Recognition of a transport-associated OB type 2 domain by a minibinder

The target, a bacterial transport-associated OB type 2 domain-containing protein, has this sequence: MQAEQRRFAEVWASALVPGSVIQIRGESILFKPRSGTHPLWLFLGGQAPPAVGDVQLVVNPAVFDCKRIIPRHGASVRVPWLEFHKDELEGARGRLLSVDATARCFVIDLGFPVVVTLLEPCEELLRARPGEILELEFAPPAQGHLA

The starting design, a 92-residue minibinder, has this sequence: SEEEESRPPGVDMRRVAANPDGTSSYLLTARPRTAADRARAKRQIARMKELLARMRAGEASEAEEREYRRLFTLNVLAPFYAQFGGVLSFNA

The predicted pose of the binder on its target:
Amino acid sequence: MQAEQRRFAEVWASALVPGSVIQIRGESILFKPRSGTHPLWLFLGGQAPPAVGDVQLVVNPAVFDCKRIIPRHGASVRVPWLEFHKDELEGARGRLLSVDATARCFVIDLGFPVVVTLLEPCEELLRARPGEILELEFAPPAQGHLA
Amino acid sequence: SEEEESRPPGVDMRRVAANPDGTSSYLLTARPRTAADRARAKRQIARMKELLARMRAGEASEAEEREYRRLFTLNVLAPFYAQFGGVLSFNA
């Protein structure tokens, strides 16, 4: 478990998010992204929790539903949009930044980079191109992967 | 069924070790989800959200915390590690 998480952070080092650990509770931390306006719970699993204070990590929610948002002519779509419930990130709307070659992980701009993992293949994401807007539903908590 | 509810949706499990703490280690392999898998995952994720809210509020019982961790393992961790050919230890 721990080795796989370290490997994931190495693969996605370009998406490391600087921020602060505000609280530690069991295998989870409450993390405030420097570029974000709201803290979120992250599951660390078997990783040793960092001290309260500054860290860098990959934010990795699991997606159970997704769709592409194609704005109608003349319409604007607000991005990023984040749906929190009691500091759990449960949903979001953001621009696709990049797609993993296996189409299993995608980087989304939510005001900070977020590496999403699909719980199953999603046809909408397979057809999505960088710059398109995606709307996502997550299974909380998101995972955190320390560098 | 109870056995169906105990299996990770869209993940095949093969036991590869018995651990000293009484858990087992499983090799996880992703497979396509059926409609039944998707329906079960949707129900279980909705239940996870309810339990997690109670846990964050300090209102969850010990049994509710175990239920949450089991569902999270089945619906999130198992599919995550299956994508990388990983091994996960838990009570089946």

The site is largely nonpolar, with acidic residues among the hydrophobic ones. At the start, the binder's second helix lies against target Phe64, Ala139 and Pro140 and forms salt bridges with target Glu88 and Glu120. Its third helix meets target Phe43, Leu119, Pro141 and His145, along with Met1, Glu4 and Phe8 at the target's helical N-terminus. All structures and binding outcomes here are computed predictions, and none comes from an assay.

Design 1. All told, the alanine 57 to serine variant is predicted to bind about as strongly as the starting design. Ala57, in the binder's second helix, only grazes target Lys86, whereas serine hydrogen-bonds to it. An exposed hydrogen bond often gains little because it replaces bonds to water, which may be the case here. The mutation is not kept.

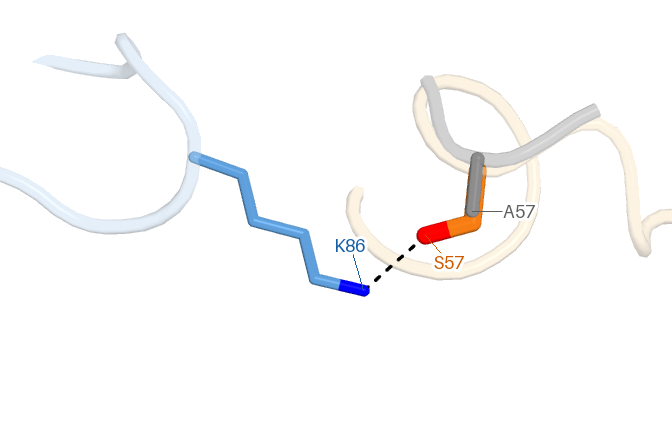
Alanine 57 to serine beside target Lys86, with the old side chain in gray, the new one in orange and the target in blue. Dashes in these pictures mark polar contacts in a single prediction; the text counts only contacts that most of the models share.

Design 2. Within the binder, changing arginine 56 to histidine, leucine 77 to glycine and phenylalanine 80 to histidine leaves predicted affinity essentially unaltered. In the second helix, His56 keeps the contacts with target Arg25 and Trp41 but loses the salt bridge to Glu88. In the third, Gly77 gives up target Phe43, and His80 leaves target Phe8 and His145. The pose shifts, bringing binder Met48 against target Pro140 and binder Lys49 into a salt bridge with target Glu90. Such gains may offset the losses. The starting design remains the best so far.

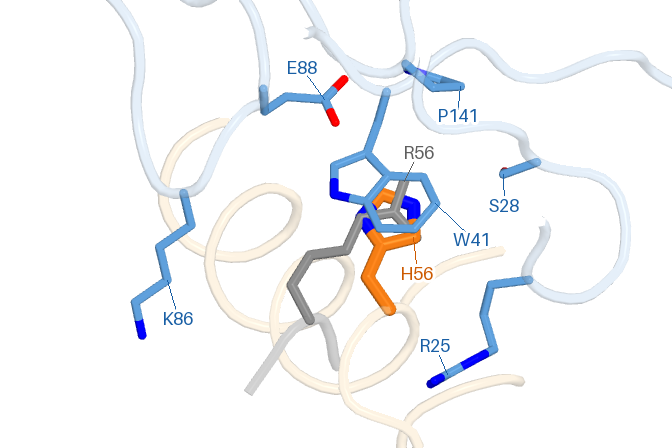
Arginine 56 to histidine, with target Arg25, Trp41 and Glu88 among the residues drawn.

Design 3. In the phenylalanine 84 to lysine variant, predicted recognition of the target is poorer than in the starting design. Phe84, in the third helix, packs against target Phe8, while lysine finds no lasting partner. The binder shifts and loses its Arg69 salt bridge to target Glu27. A flexible, charged chain is probably a poor substitute for a ring on this aromatic surface, and Phe84 stays.

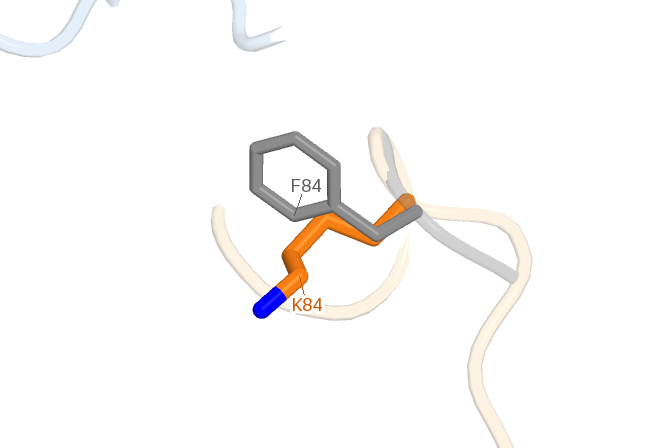
Phenylalanine 84 to lysine, with the old binder superposed on the new pose and no target residue near enough to draw.

Design 4. Taken together, arginine 69 to lysine, phenylalanine 80 to tyrosine and glutamine 83 to tryptophan give weaker predicted binding. All lie in the third helix. Lys69 fails to keep the salt bridge to target Glu27, and Tyr80 rests on target Thr117 instead of Phe8 and His145. Trp83 packs against target Arg104 and Pro121, where glutamine made only glancing contacts. The pose shifts, and binder Phe72 leaves target Phe43. The new tryptophan packing apparently cannot make up for the losses, though no single mutation can be blamed. None is kept.

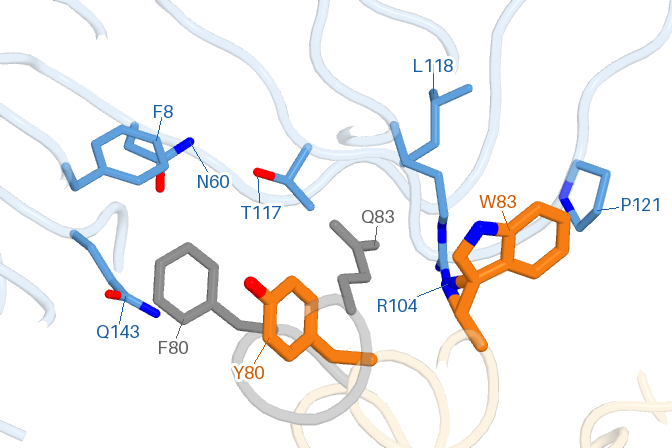
Phenylalanine 80 to tyrosine and glutamine 83 to tryptophan, near target Phe8, Arg104, Thr117 and Pro121.

Design 5. Within the binder, the leucine 77 to isoleucine change increases predicted affinity. Leucine in this third-helix position packs against target Phe43, and isoleucine reaches both Phe43 and Gln143. The binder also resettles: its Ile45 gains target Leu119 and Glu120, its Met48 gains Phe64, and its Arg33 and Arg38 stop packing on Glu120. Since the two side chains are isomers, the benefit probably comes from shape, with branching nearer the backbone allowing the helices a better seat. This becomes the best design so far.

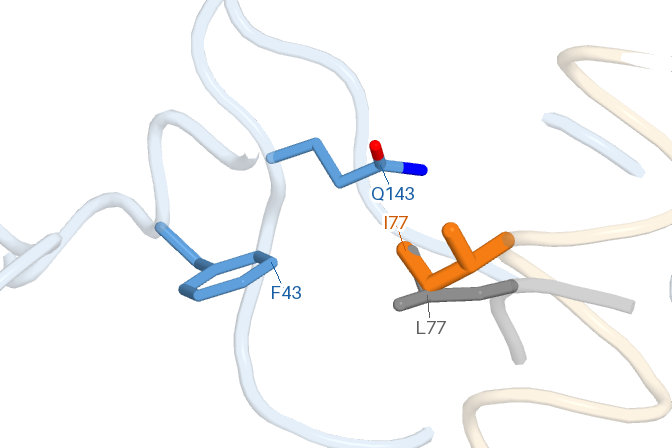
Leucine 77 to isoleucine, with target Phe43 and Gln143.

Design 6. In the phenylalanine 72 to leucine variant, predicted recognition is far poorer than in the best design so far. In the current pose, this third-helix ring lies on target Pro140 and Pro141. Leucine keeps Pro141 but exchanges Pro140 for Phe43. The binder shifts, its Arg33 and Arg38 return to target Glu120, and the newly gained packing of its Ile45 and Met48 disappears. Aromatic faces stack well on proline rings, so Phe72 may anchor the pose in a way that leucine cannot. Phenylalanine is retained.

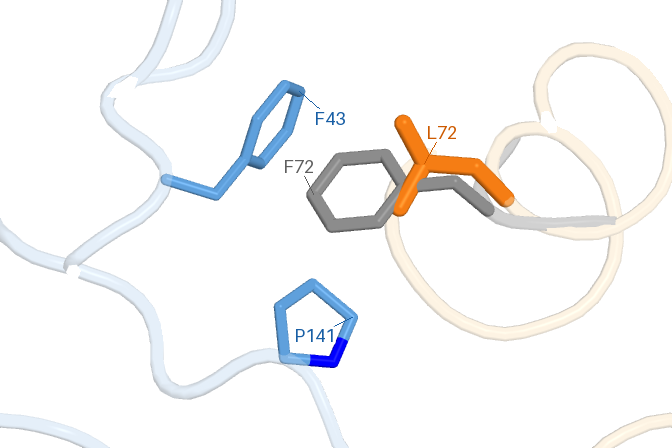
Phenylalanine 72 to leucine beside target Phe43 and Pro141, with the old binder superposed on the new pose.

Design 7. All told, the serine 6 to alanine variant is expected to bind no differently from the best design so far. Neither side chain at this position in the binder's first helix makes lasting contact with the target, so the hydroxyl appears dispensable. The mutation is not carried forward.

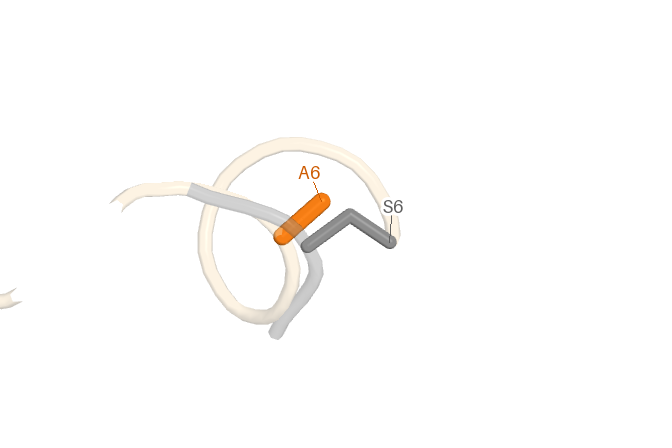
Serine 6 to alanine, with no target residue within drawing range.

Design 8. Changing lysine 42 to asparagine, tyrosine 68 to alanine and glycine 86 to arginine sharply decreases predicted affinity. Position 42, in the second helix, brushes target Glu120 before and after, and loop position 86 loses only a slight touch with target Glu4. Tyr68, in the third helix, both packs on target Pro140 and hydrogen-bonds to its backbone, and alanine does neither. As the pose shifts, binder Phe80 also loses target Glu4 and Gln5. Removing the tyrosine is the likeliest cause, although it is not tested alone. All three mutations are dropped.

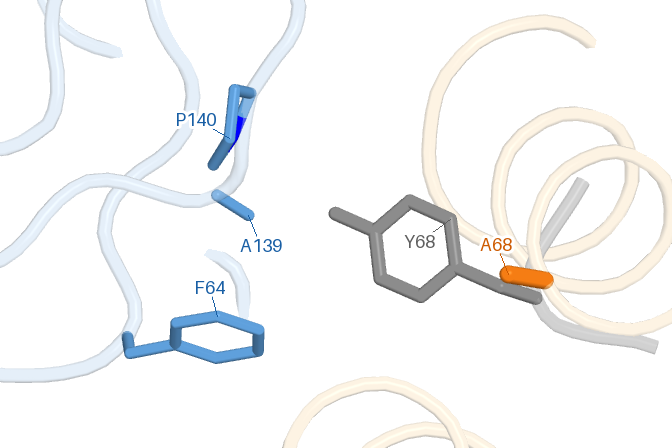
Tyrosine 68 to alanine, with target Phe64, Ala139 and Pro140.

Design 9. In the asparagine 75 to histidine variant, computed recognition roughly equals that of the best design so far. Either residue at this third-helix position merely skims target Leu119. Elsewhere, binder Lys49 gains a salt bridge to target Glu137, and binder Tyr81 loses a hydrogen bond to target Gln5. These polar changes may cancel, or both may matter little. Asn75 stays.

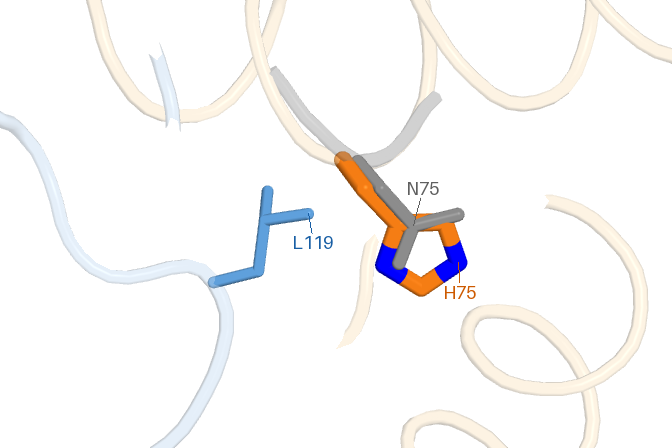
Asparagine 75 to histidine, next to target Leu119.

Design 10. All told, the variant with methionine 48 to phenylalanine, leucine 52 to methionine and tyrosine 68 to phenylalanine is predicted to bind much more weakly. The binder adopts a different pose. In its second helix, Met48 had packed on target Phe64, but Phe48 only grazes Pro140, and position 52 moves from target Pro140 to Pro141. Phe68 lacks the hydroxyl for the bond to the target's Pro140 backbone and lies on Phe43 and Pro141 instead. All three remain hydrophobic, which suggests that this surface also demands particular shapes and perhaps that hydrogen bond. The mutations are discarded.

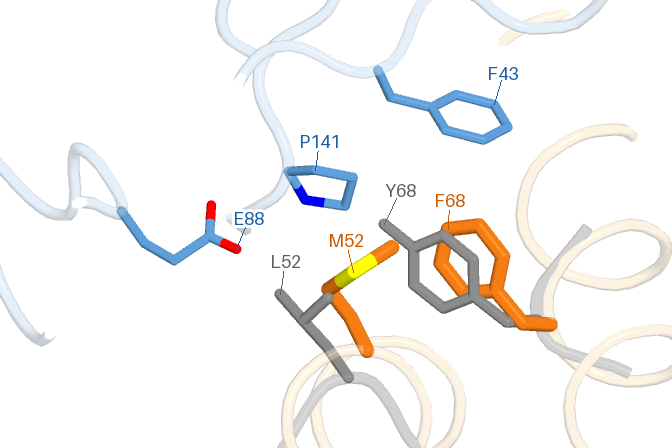
Leucine 52 to methionine and tyrosine 68 to phenylalanine near target Phe43, Glu88 and Pro141, with the old binder superposed on the new pose.

Design 11. Within the binder, the serine 61 to threonine change does not appreciably alter predicted affinity. Position 61 sits in the loop between the second and third helices, where neither residue engages the target. The best design so far is unchanged.

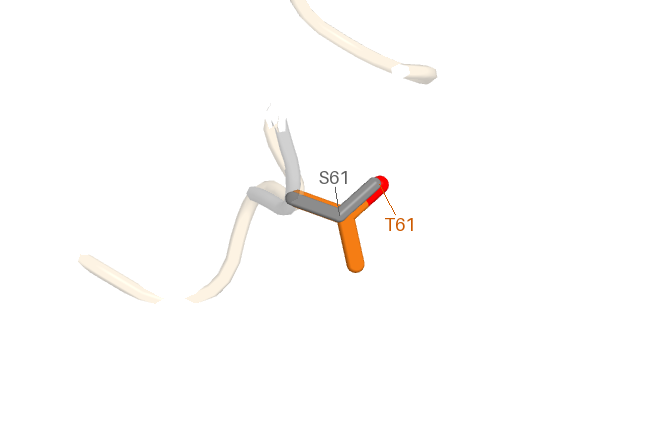
Serine 61 to threonine, with no target residue close enough to show.

Design 12. In the variant with alanine 30 to arginine, arginine 38 to threonine and glycine 85 to aspartate, predicted recognition improves over the best design so far. The contacts do not explain this. Position 38 in the second helix and position 85 in a loop have no lasting target contact before or after. Arg30, on the second strand, comes near target Arg104, a normally unfavorable pairing of like charges, and binder Tyr81 loses its hydrogen bond to target Gln5. An effect on the binder's fold or overall charge is possible, but no one mutation can be credited. All three are carried forward in the new best design so far.

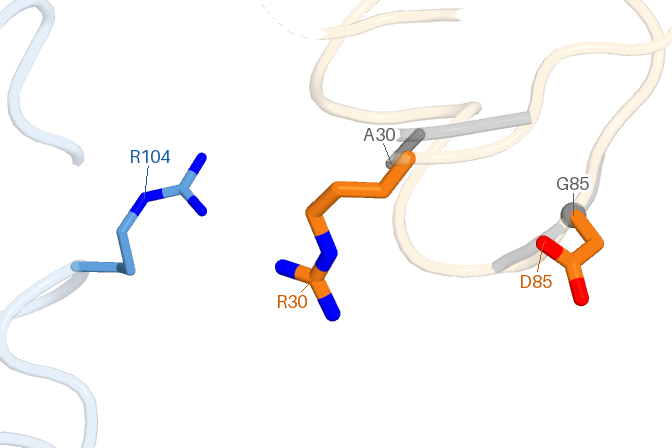
Alanine 30 to arginine and glycine 85 to aspartate, with target Arg104.

Design 13. All told, the serine 89 to proline variant is predicted to bind much as the best design so far does. Proline restricts the backbone and removes an amide hydrogen, but this position in the binder's third strand stays clear of the target with either residue. The mutation is left behind.

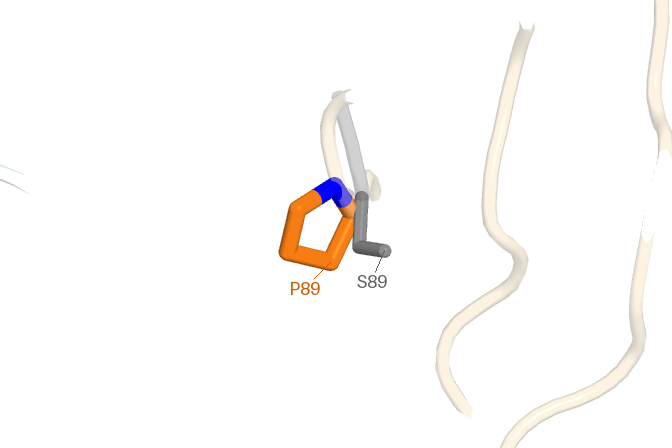
Serine 89 to proline, with no target residue near enough to draw.

Design 14. The serine 61 to threonine change, now made alongside the mutations of design 12, again leaves predicted affinity about the same. The loop residue still has no regular partner on the target, so the added methyl group presumably has nothing to bury. Ser61 stays.

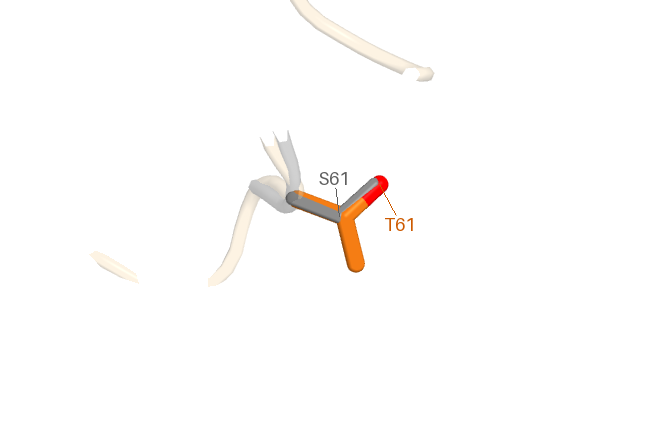
Serine 61 to threonine, with no target residue within drawing range.

Design 15. In the variant with tyrosine 68 to phenylalanine, phenylalanine 80 to leucine and phenylalanine 84 to arginine, predicted recognition is poorer than in the best design so far. Phe68 still packs on target Pro140 but cannot hydrogen-bond to it. Phe80 had covered target Glu4, Gln5, Phe8 and His145, of which leucine keeps only Phe8. Phe84 had lain against target Glu4, Arg7 and Phe8, while arginine rests on Gln5. Thinner coverage of the target's N-terminal helix and the missing hydrogen bond could each contribute. None of the mutations is kept.

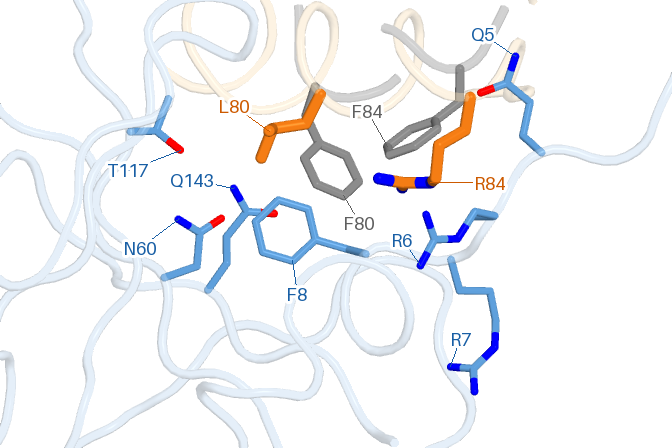
Phenylalanine 80 to leucine and phenylalanine 84 to arginine, with target Gln5, Arg7 and Phe8 among the residues drawn.

Design 16. Taken together, asparagine 75 to tryptophan, glutamine 83 to phenylalanine and phenylalanine 84 to lysine give far weaker predicted binding. The new third-helix rings find little to pack against: Trp75 skims target Leu119 as asparagine did, and Phe83 loses glutamine's light touch on target Phe8. Lys84 keeps target Glu4 but not Arg7 or Phe8, and binder Phe80 and Tyr81 both lose their packing on Glu4. This agrees with design 3 on the value of Phe84, though the other mutations may add to the loss. The set is rejected.

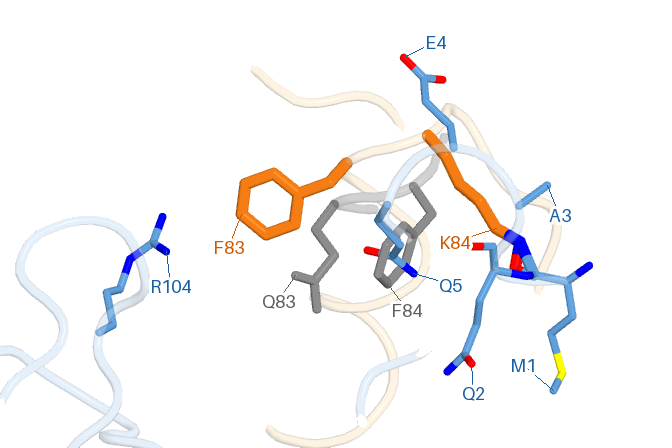
Phenylalanine 84 to lysine and glutamine 83 to phenylalanine near target Met1, Glu4, Gln5 and Arg104, with the old binder superposed on the new pose.

The best design overall is design 12, which combines leucine 77 to isoleucine with alanine 30 to arginine, arginine 38 to threonine and glycine 85 to aspartate. It is predicted to bind far better than the starting design, and its interface is modelled with confidence.

Its sequence is: SEEEESRPPGVDMRRVAANPDGTSSYLLTRRPRTAADTARAKRQIARMKELLARMRAGEASEAEEREYRRLFTLNVIAPFYAQFDGVLSFNA

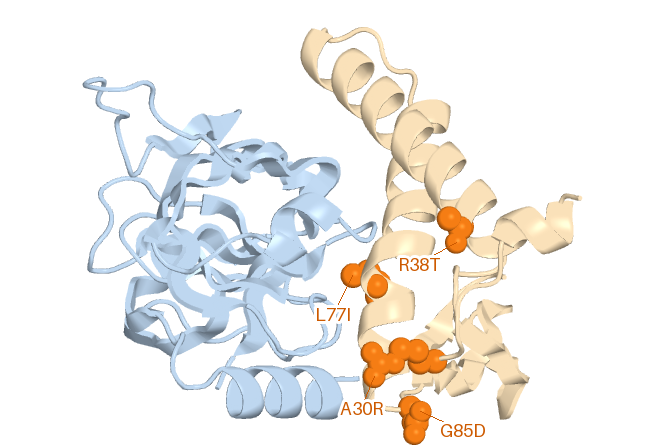
The final complex, with the target in pale blue, the binder in pale orange and the side chains that differ from the start as orange spheres.

Against this target, the predictions favor closely fitted nonpolar packing from two helices. In the binder's third helix, they favor phenylalanine at 72 over target Pro140 and Pro141, isoleucine at 77 against target Phe43 and Gln143, and phenylalanine at 84 on target Phe8. Tyrosine at 68, bonded to the target's Pro140 backbone, and phenylalanine at 80, on the target's N-terminal helix, also appear preferred. Both are changed only in combinations, however, and one combination lacking Phe80 is neutral in the earlier pose. In the second helix, the modelled interface uses the flexible or aliphatic Ile45, Met48 and Leu52 across target Phe64, Leu119 and Pro140, while binder Lys49 and Arg56 pair with target Asp65 and Glu90.

The predictions argue against trading the ring at 72 for leucine or the ring at 84 for a basic side chain, and they give no support to added bulk at 48, 75 or 83. The substitutions tried singly at binder positions 6, 57, 61, 75 and 89 make little predicted difference, even where they add a hydrogen bond or salt bridge.